The target is a bacterial plasmid maintenance system killer protein.

Target sequence: MILSFKDKETESFYHSGKSKVFPQEIQKRALLKLDALSYATNTKDLKAPPSNHLEKLSGNLQGFYNILINAKYRIIFKFDTNAYEVSILDYH

Starting nanobody binder, numbered sequentially along its chain: EVQLVESGGGVVQPGRSLRLSCAASGFDLSDHNMHWVRQAPGKGLEWIGNIYSDGSTDYNPSLKSLVTISRDDSTNTLYLQMNSLRAEDTAIYYCAKANYYIDNNSLIEGLAYWGKGTLVTVSS

Here is the predicted structure of the unmutated complex.
């Protein structure tokens, strides 16, 4: 389950399936990744597919994980049996 | 505390192979995106490649045929295998750990944790 979101745009997008902010070309893939995150019961579930490139983040984002949507967009989240503080961010 | 210690450098003849090691402490290598970077004398930093938590790798296209990155999770050690070494491969080799922060709603990756480096000299 996803228990909370870090921002309202990601939350609105997940519940409605649409966003005016996120590029249209990523929206289907982003929803699939959010659904996979919702069904995960352990972070190891997210190591597949390898294209997720699951990574534990360091520094100012200590405690977060990230998975790829594509080359430009990532999902960051915290995880404790369920996902929480979920956000879609562009990557630089 | 995060520490990275490179080893395995030295003087090696052209055409030979060399494997560098990076011993990590304070974190599990398998959870993080880890990088190898080098700096030749008087040159800037050159990215060699990285290994993701799932074990997949990306390489600098100019070096891809010459290098292989791997890791051993049981010893928490990162490796760089280099083949067919040339004089231009003379450099200090570093392993580095990515750090992340948010700026203007963007996820920014930087290499903030570095080892001391290990010198590789390719000379006849």

All structures here, and all gains, losses and ties in binding, are computed rather than measured.

Problem: Does Tyr100→Gln in the binder's CDR3 loop reduce its affinity for the target?

Solution: No, predicted affinity seems steady. Glutamine gives up tyrosine's hydrogen bond and packing with target Glu55, but still lies against Leu57 and Leu61. New backbone hydrogen bonds to target Asn60 and Leu61 may compensate. Tyr100 stays.

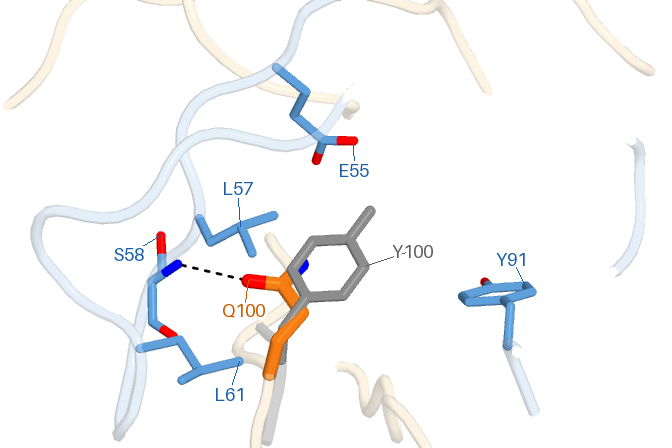
Tyr100→Gln near target Glu55, Leu57 and Leu61, with the old side chain gray, the new one orange and target residues blue. Here and below, any dashes link polar atoms that lie close in one sampled model; a bond that most other predictions lack is treated as absent in the text.

Problem: Is the CDR2 candidate Tyr52→Phe worth synthesizing for tighter binding?

Solution: Probably not; modelled binding looks unchanged. Either ring rests against target His53, which suggests that the tyrosine hydroxyl adds little. The mutation is not kept.

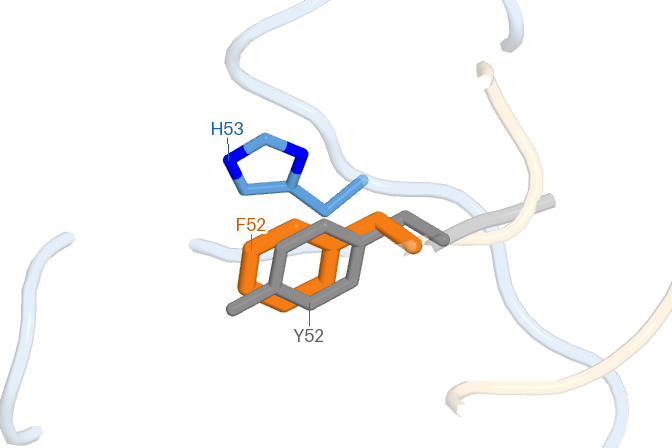
Tyr52→Phe beside target His53.

Problem: Would Ala98→Asn in CDR3 hurt how this binder sticks to the target?

Solution: No real effect is predicted. Alanine only grazes target Ser58, while asparagine reaches Glu55 with a hydrogen bond. Nearby losses may cancel the gain: binder Tyr100 loses its backbone bond with target Ser58, and binder Tyr101 leaves target Asn60. Ala98 stays.

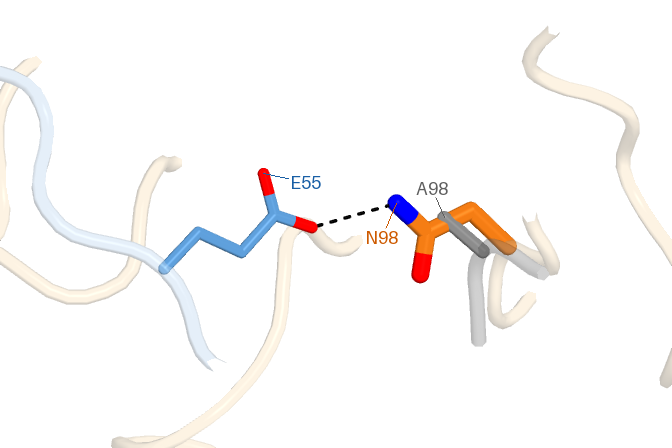
Ala98→Asn beside target Glu55.

Problem: Does Ser106→Tyr in CDR3 strengthen the binder's hold?

Solution: No, computed binding stays roughly where it was. Serine hydrogen-bonds to target Asp90 and touches His92, whereas tyrosine leans on both without the bond. The trade appears even, and Ser106 remains.

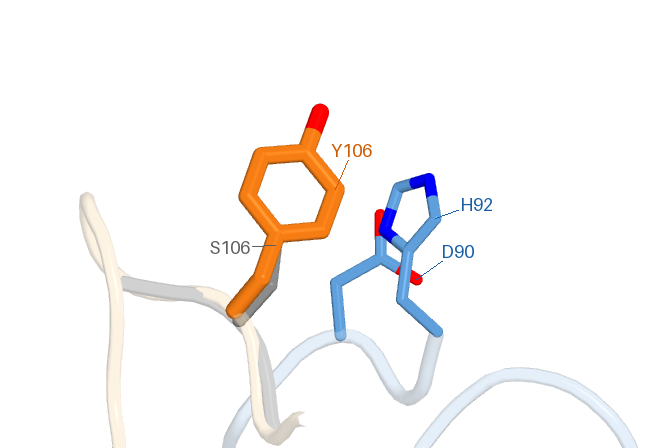
Ser106→Tyr with target Asp90 and His92.

Problem: What verdict would you give Asn33→Gly in CDR1?

Solution: Unfavourable; predicted binding goes down. Asparagine sits against target Glu55, with a backbone hydrogen bond as well. Glycine removes the side chain and may loosen the loop, but this candidate cannot be placed reliably on the target, so the cause is uncertain. Asn33 stays.

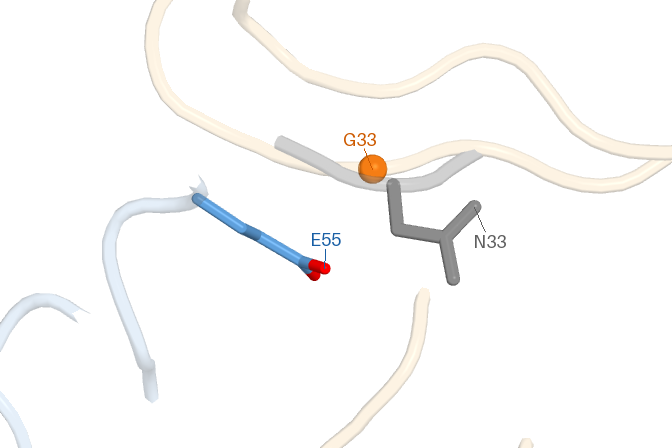
Asn33→Gly next to target Glu55.

Problem: True or false: Ile102→Gln in CDR3 would cost the binder some binding.

Solution: False; binding is predicted to hold. Glutamine preserves isoleucine's packing against target Leu61 and Leu89 and adds a hydrogen bond to Lys6. Target Asp90 swaps its bond with binder Ser106 for a backbone bond with binder Asn105. With no net benefit, Ile102 stays.

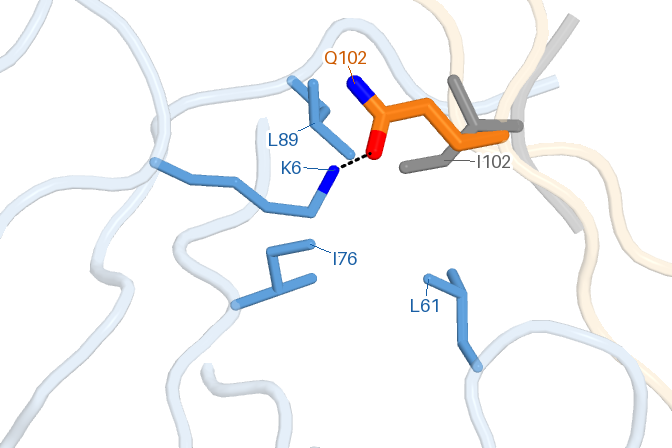
Ile102→Gln among target Lys6, Leu61 and Leu89.

Problem: Does Tyr100→Val in CDR3 reduce affinity?

Solution: Yes, predicted affinity decreases. The modelling yields no dependable complex, but short, branched valine probably cannot span target Glu55, Leu57 and Leu61 as tyrosine does. The longer glutamine was tolerated, so reach may matter more than the ring itself. Valine is set aside.

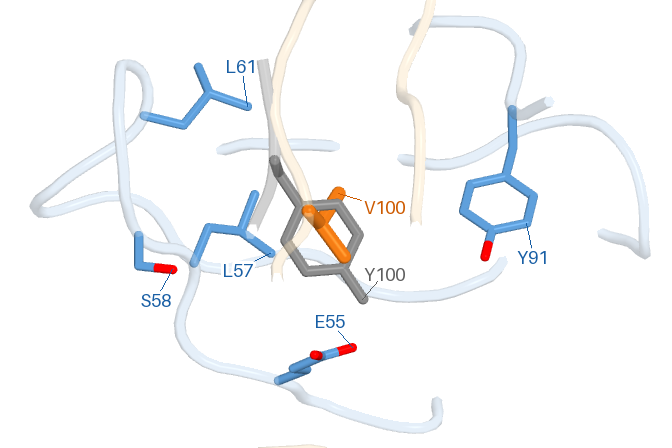
Tyr100→Val near target Glu55, Leu57 and Leu61.

Problem: Is a candidate combining Tyr52→Phe in CDR2 with Ser106→Lys in CDR3 worth making for tighter binding?

Solution: Probably not; predicted binding looks the same. Phenylalanine keeps the ring contact with target His53. Lysine lies along target Asp90 and His92 but lacks serine's hydrogen bond, and placing its positive charge by the aspartate brings no evident benefit. Neither mutation is kept.

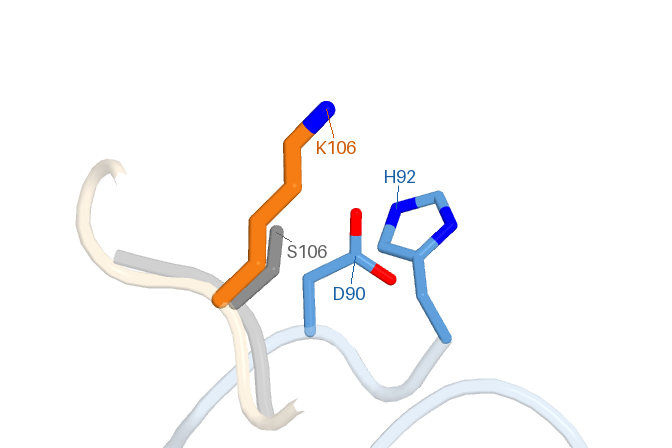
Ser106→Lys with target Asp90 and His92.

Problem: Would Ser56→Thr in CDR2 together with Leu107→Lys in CDR3 hurt binding?

Solution: Yes, the pair is predicted to hurt. Binder Ser56 hydrogen-bonds to target His53, while binder Leu107 nestles among target Arg74, Ile76, Leu89 and Tyr91. Lysine would bring a positive charge to a largely nonpolar patch beside an arginine. That is a plausible cause, but the new contacts are uncertain and threonine could also contribute. Both are dropped.

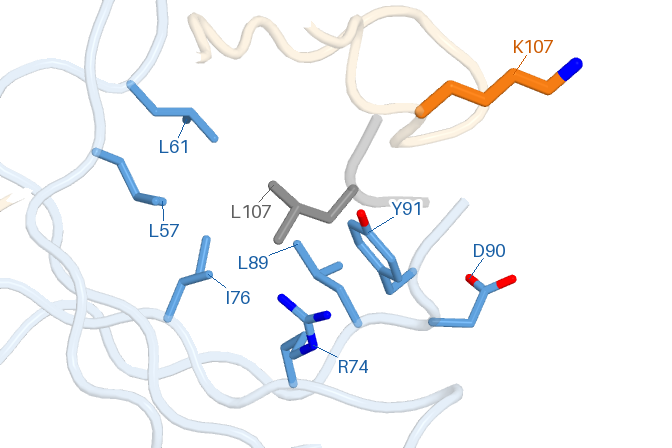
Leu107→Lys laid onto the earlier design's pose, near target Arg74, Ile76, Leu89 and Tyr91.

Problem: Does His32→Pro in CDR1 strengthen the hold on the target?

Solution: No, modelled binding gets weaker. Histidine lies against target Lys56 and hydrogen-bonds to its backbone. Proline has no polar side chain to do this and may bend the loop, although no trustworthy structure emerges to show it. His32 stays.

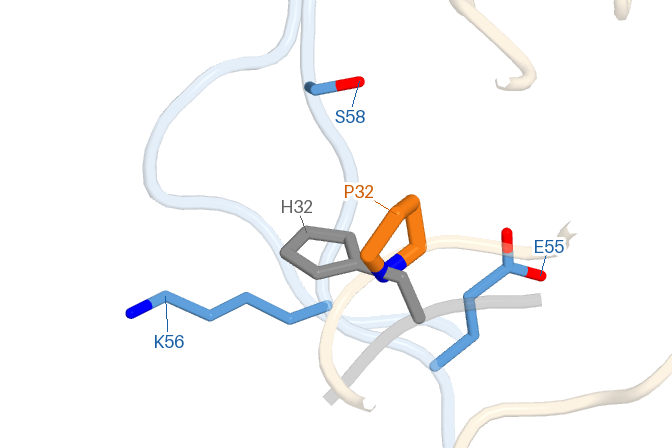
His32→Pro near target Glu55, Lys56 and Ser58.

Problem: What verdict would you give Tyr100→Trp in CDR3?

Solution: Favourable; predicted binding goes up. Tryptophan loses the hydrogen bond to target Glu55 but still covers Glu55, Leu57 and Leu61, and extends to Tyr91. Its backbone now bonds with target Asn60 and Leu61 as well as Ser58. Glutamine made those backbone bonds without a gain, so the broader ring is the likelier explanation. Although binder Asp54 loses its bond to target His53 and binder Leu107 parts from target Tyr91, this becomes the best design so far.

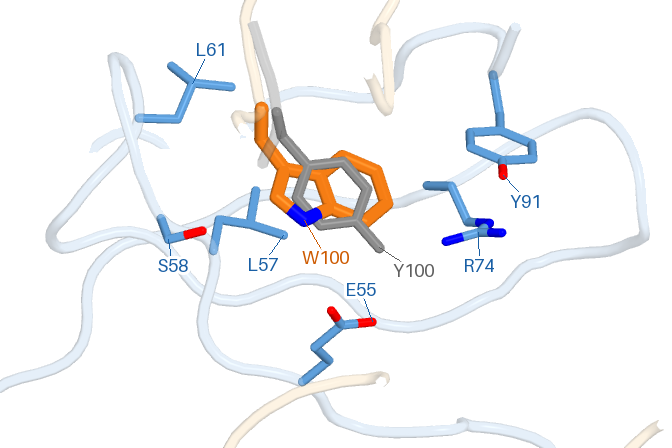
Tyr100→Trp among target Glu55, Leu57, Leu61 and Tyr91.

Problem: True or false: adding Asn99→Ala in CDR3 to the Trp100 design would cost some binding.

Solution: False; computed binding is retained. Asparagine's hydrogen bond to the backbone of target Asn60 disappears, and alanine merely brushes Ser58 and Gly59. That bond seems dispensable, but nothing is gained, so the best design so far is unchanged.

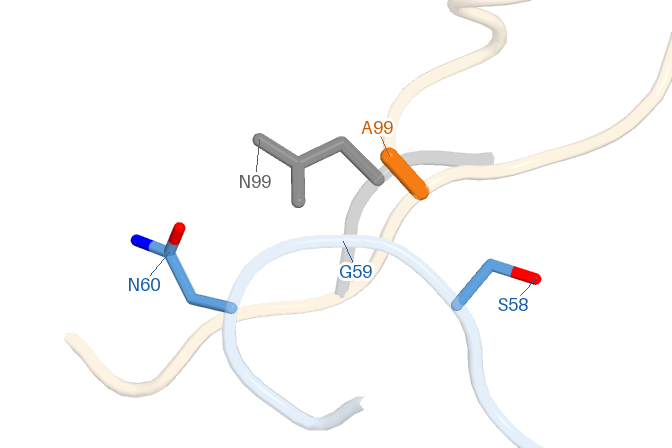
Asn99→Ala beside target Ser58, Gly59 and Asn60.

Problem: Do Asn33→Gly in CDR1 and Asn99→Asp in CDR3 together reduce affinity?

Solution: No, affinity is expected to stay steady. Glycine keeps the backbone hydrogen bond to target Glu55 but loses the packing. Aspartate settles against target Gly59 and bonds to its backbone instead of Asn60's. Asn33→Gly alone was unfavourable in the starting design, so its cost seems to depend on context, with binder Trp100 or Asp99 perhaps compensating. Neither mutation is kept.

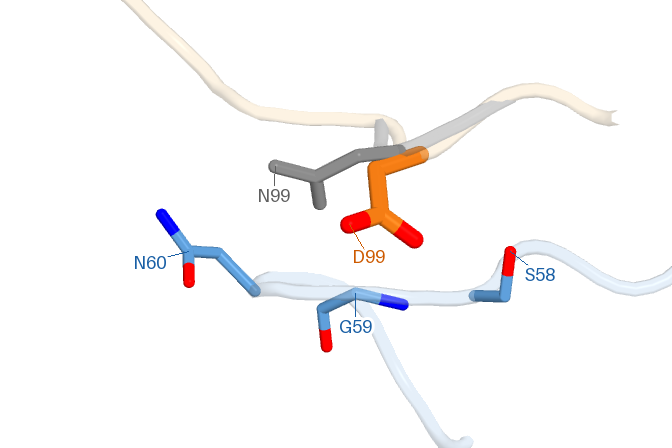
Asn99→Asp beside target Ser58, Gly59 and Asn60.

Problem: Is the CDR3 mutation Leu107→Lys by itself worth synthesizing for tighter binding?

Solution: No, it is predicted to bind far worse than the best design so far. Leucine fits against target Arg74, Ile76 and Leu89 while its backbone pairs with Asp90 and His92. With lysine, no convincing binding arrangement is found. This time the loss belongs to lysine alone, probably because its charge is costly to bury and is repelled by target Arg74. Leu107 stays.

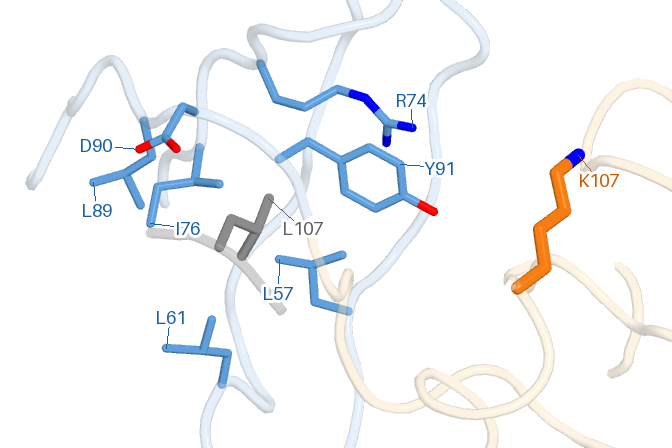
Leu107→Lys overlaid on the earlier design's pose, with target Arg74, Ile76 and Leu89.

Problem: Would Asp54→Glu in CDR2 hurt how the binder sticks?

Solution: No, it is actually predicted to help. Aspartate hardly reaches target Pro50 and His53. Glutamate, with the same charge and one more carbon, rests against both and hydrogen-bonds to His53, so the extra length seems to close a gap. Binder Trp100 also gains a hydrogen bond to target Glu55. Glu54 is carried forward.

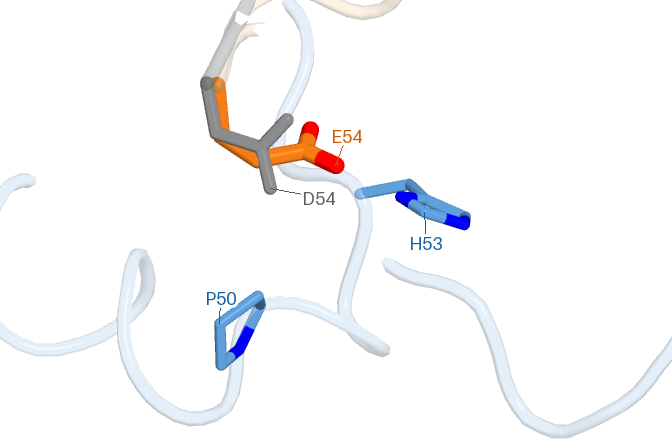
Asp54→Glu with target Pro50 and His53.

Problem: Do Asn99→Ala and Glu109→Ser, both in CDR3, strengthen the binder's hold?

Solution: Yes, predicted binding strengthens greatly. Binder Glu109 contacts target Tyr91 but sits near the like charge of target Glu55. Serine removes that charge and keeps the hydrogen bond to Tyr91, while alanine gives up the bond to target Asn60. Binder Leu107 regains target Tyr91, and binder Tyr113 meets target Ser58 and bonds to the backbone of Gly59, although binder Asn33 and Ala98 lose backbone bonds.

Relief of repulsion is a plausible explanation, since Asn99→Ala alone was neutral earlier. Serine is not tested alone, however, so the two may cooperate. Both join the best design so far.

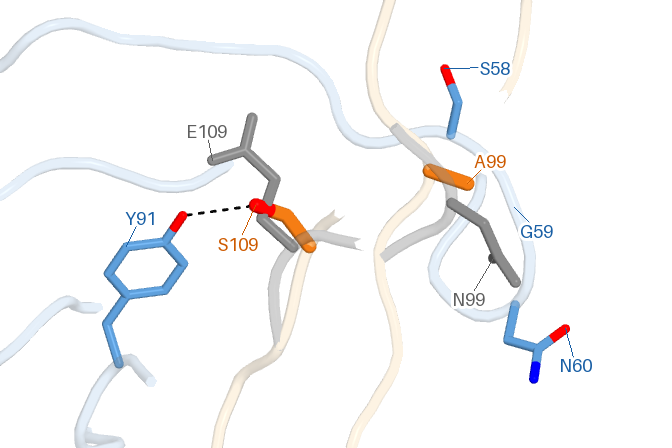
Glu109→Ser and Asn99→Ala with target Ser58, Gly59, Asn60 and Tyr91.

Problem: What verdict would you give Ile102→Val with Leu107→Asp, both in CDR3?

Solution: Very unfavourable; computed binding drops sharply. The original side chains together cover target Leu61, Ile76 and Leu89, and the candidate's position on the target is unresolved. Valine shortens one nonpolar side chain, and aspartate replaces the other with a charge that prefers water. The lysine result makes position 107 the likelier source, though the effects are not separated. Neither is kept.

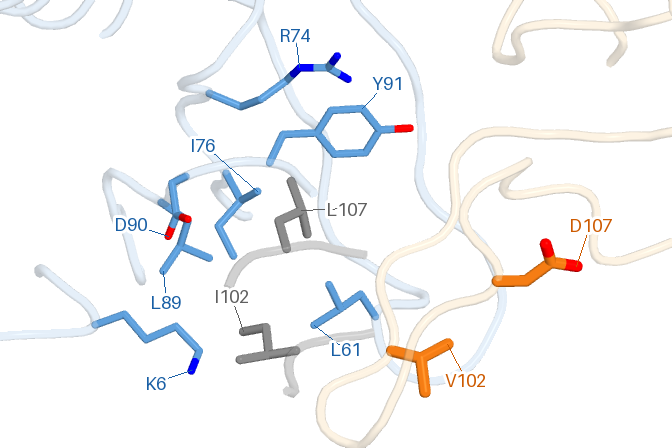
Leu107→Asp and Ile102→Val laid onto the earlier design's pose, near target Leu61, Arg74, Ile76 and Leu89.

Problem: True or false: Ser53→Thr in CDR2 would cost some binding.

Solution: True, a loss is predicted. Serine only skims target Lys47 and Leu54, whereas threonine hydrogen-bonds to the Leu54 backbone, and binder Asn33 gains a bond to target Glu55. However, bonds from binder Trp100 to target Glu55 and from binder Tyr113 to target Gly59 vanish. The added methyl may shift the fit, but the contacts do not clearly explain the result. Ser53 stays.

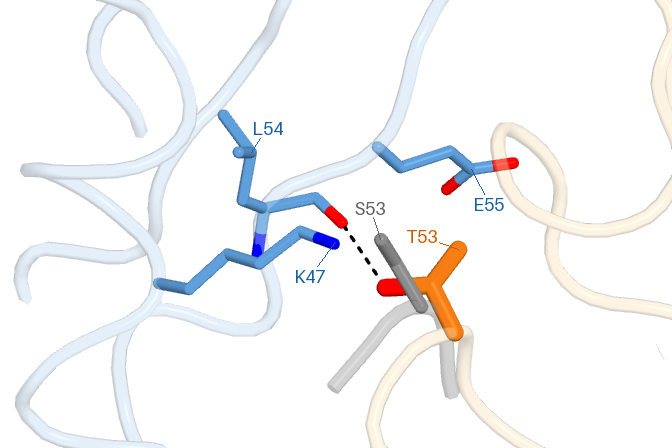
Ser53→Thr near target Lys47, Leu54 and Glu55.

Problem: Do Asp31→Glu in CDR1 and Trp100→Ala in CDR3 reduce affinity?

Solution: Yes, predicted affinity falls steeply. Binder Asp31 touches target Lys56 and pairs with its backbone, while binder Trp100 spreads over target Glu55, Leu57, Leu61 and Tyr91. The candidate gives no reliable complex. Losing the large ring probably matters most, in line with the valine result at position 100, but Glu31 may share the blame. Both are rejected.

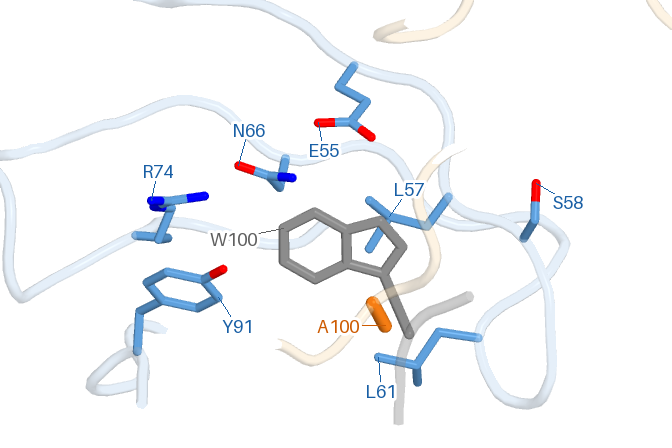
Trp100→Ala overlaid on the earlier design's pose, with target Glu55, Leu57, Leu61 and Tyr91.

The best design overall carries Asp54→Glu, Asn99→Ala, Tyr100→Trp and Glu109→Ser. It is predicted to bind far better than the start, and its interface is modelled with confidence.

Final sequence: EVQLVESGGGVVQPGRSLRLSCAASGFDLSDHNMHWVRQAPGKGLEWIGNIYSEGSTDYNPSLKSLVTISRDDSTNTLYLQMNSLRAEDTAIYYCAKAAWYIDNNSLISGLAYWGKGTLVTVSS

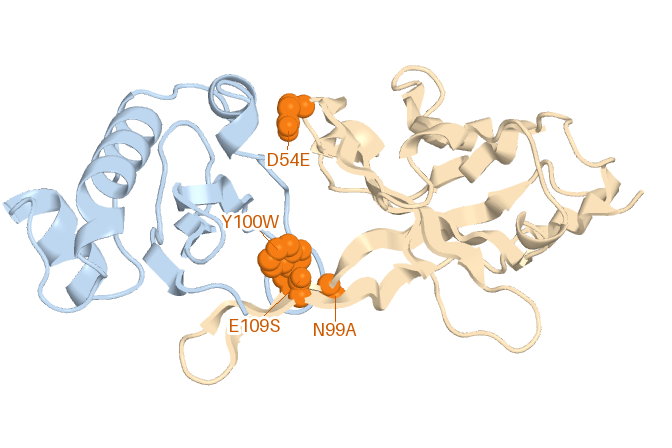
The whole final complex, with the target pale blue, the binder pale orange and the side chains that differ from the start as orange spheres.

Against this target, the predictions favour an interface built around nonpolar side chains in CDR3. Binder position 100 does best with tryptophan, whose broad ring spans target Leu57, Leu61 and Tyr91. Leucine at 107 suits the patch around target Ile76 and Leu89, with binder Ile102 alongside. A small neutral pair, alanine at 99 and serine at 109, is also favoured.

Outside CDR3, the predictions favour histidine at binder position 32 against target Lys56, serine at 53, and a glutamate at 54 long enough to reach target His53. Binder positions 52, 98, 102 and 106 each tolerate some substitution without gain.

The changes to avoid are a charge at binder position 107, a small side chain at 100, proline at 32, threonine at 53 and probably a negative charge at 109, close to target Glu55. Glycine at binder position 33 is a risk that depends on context. An added hydrogen bond does not by itself promise better predicted binding, so weigh it against what is lost elsewhere.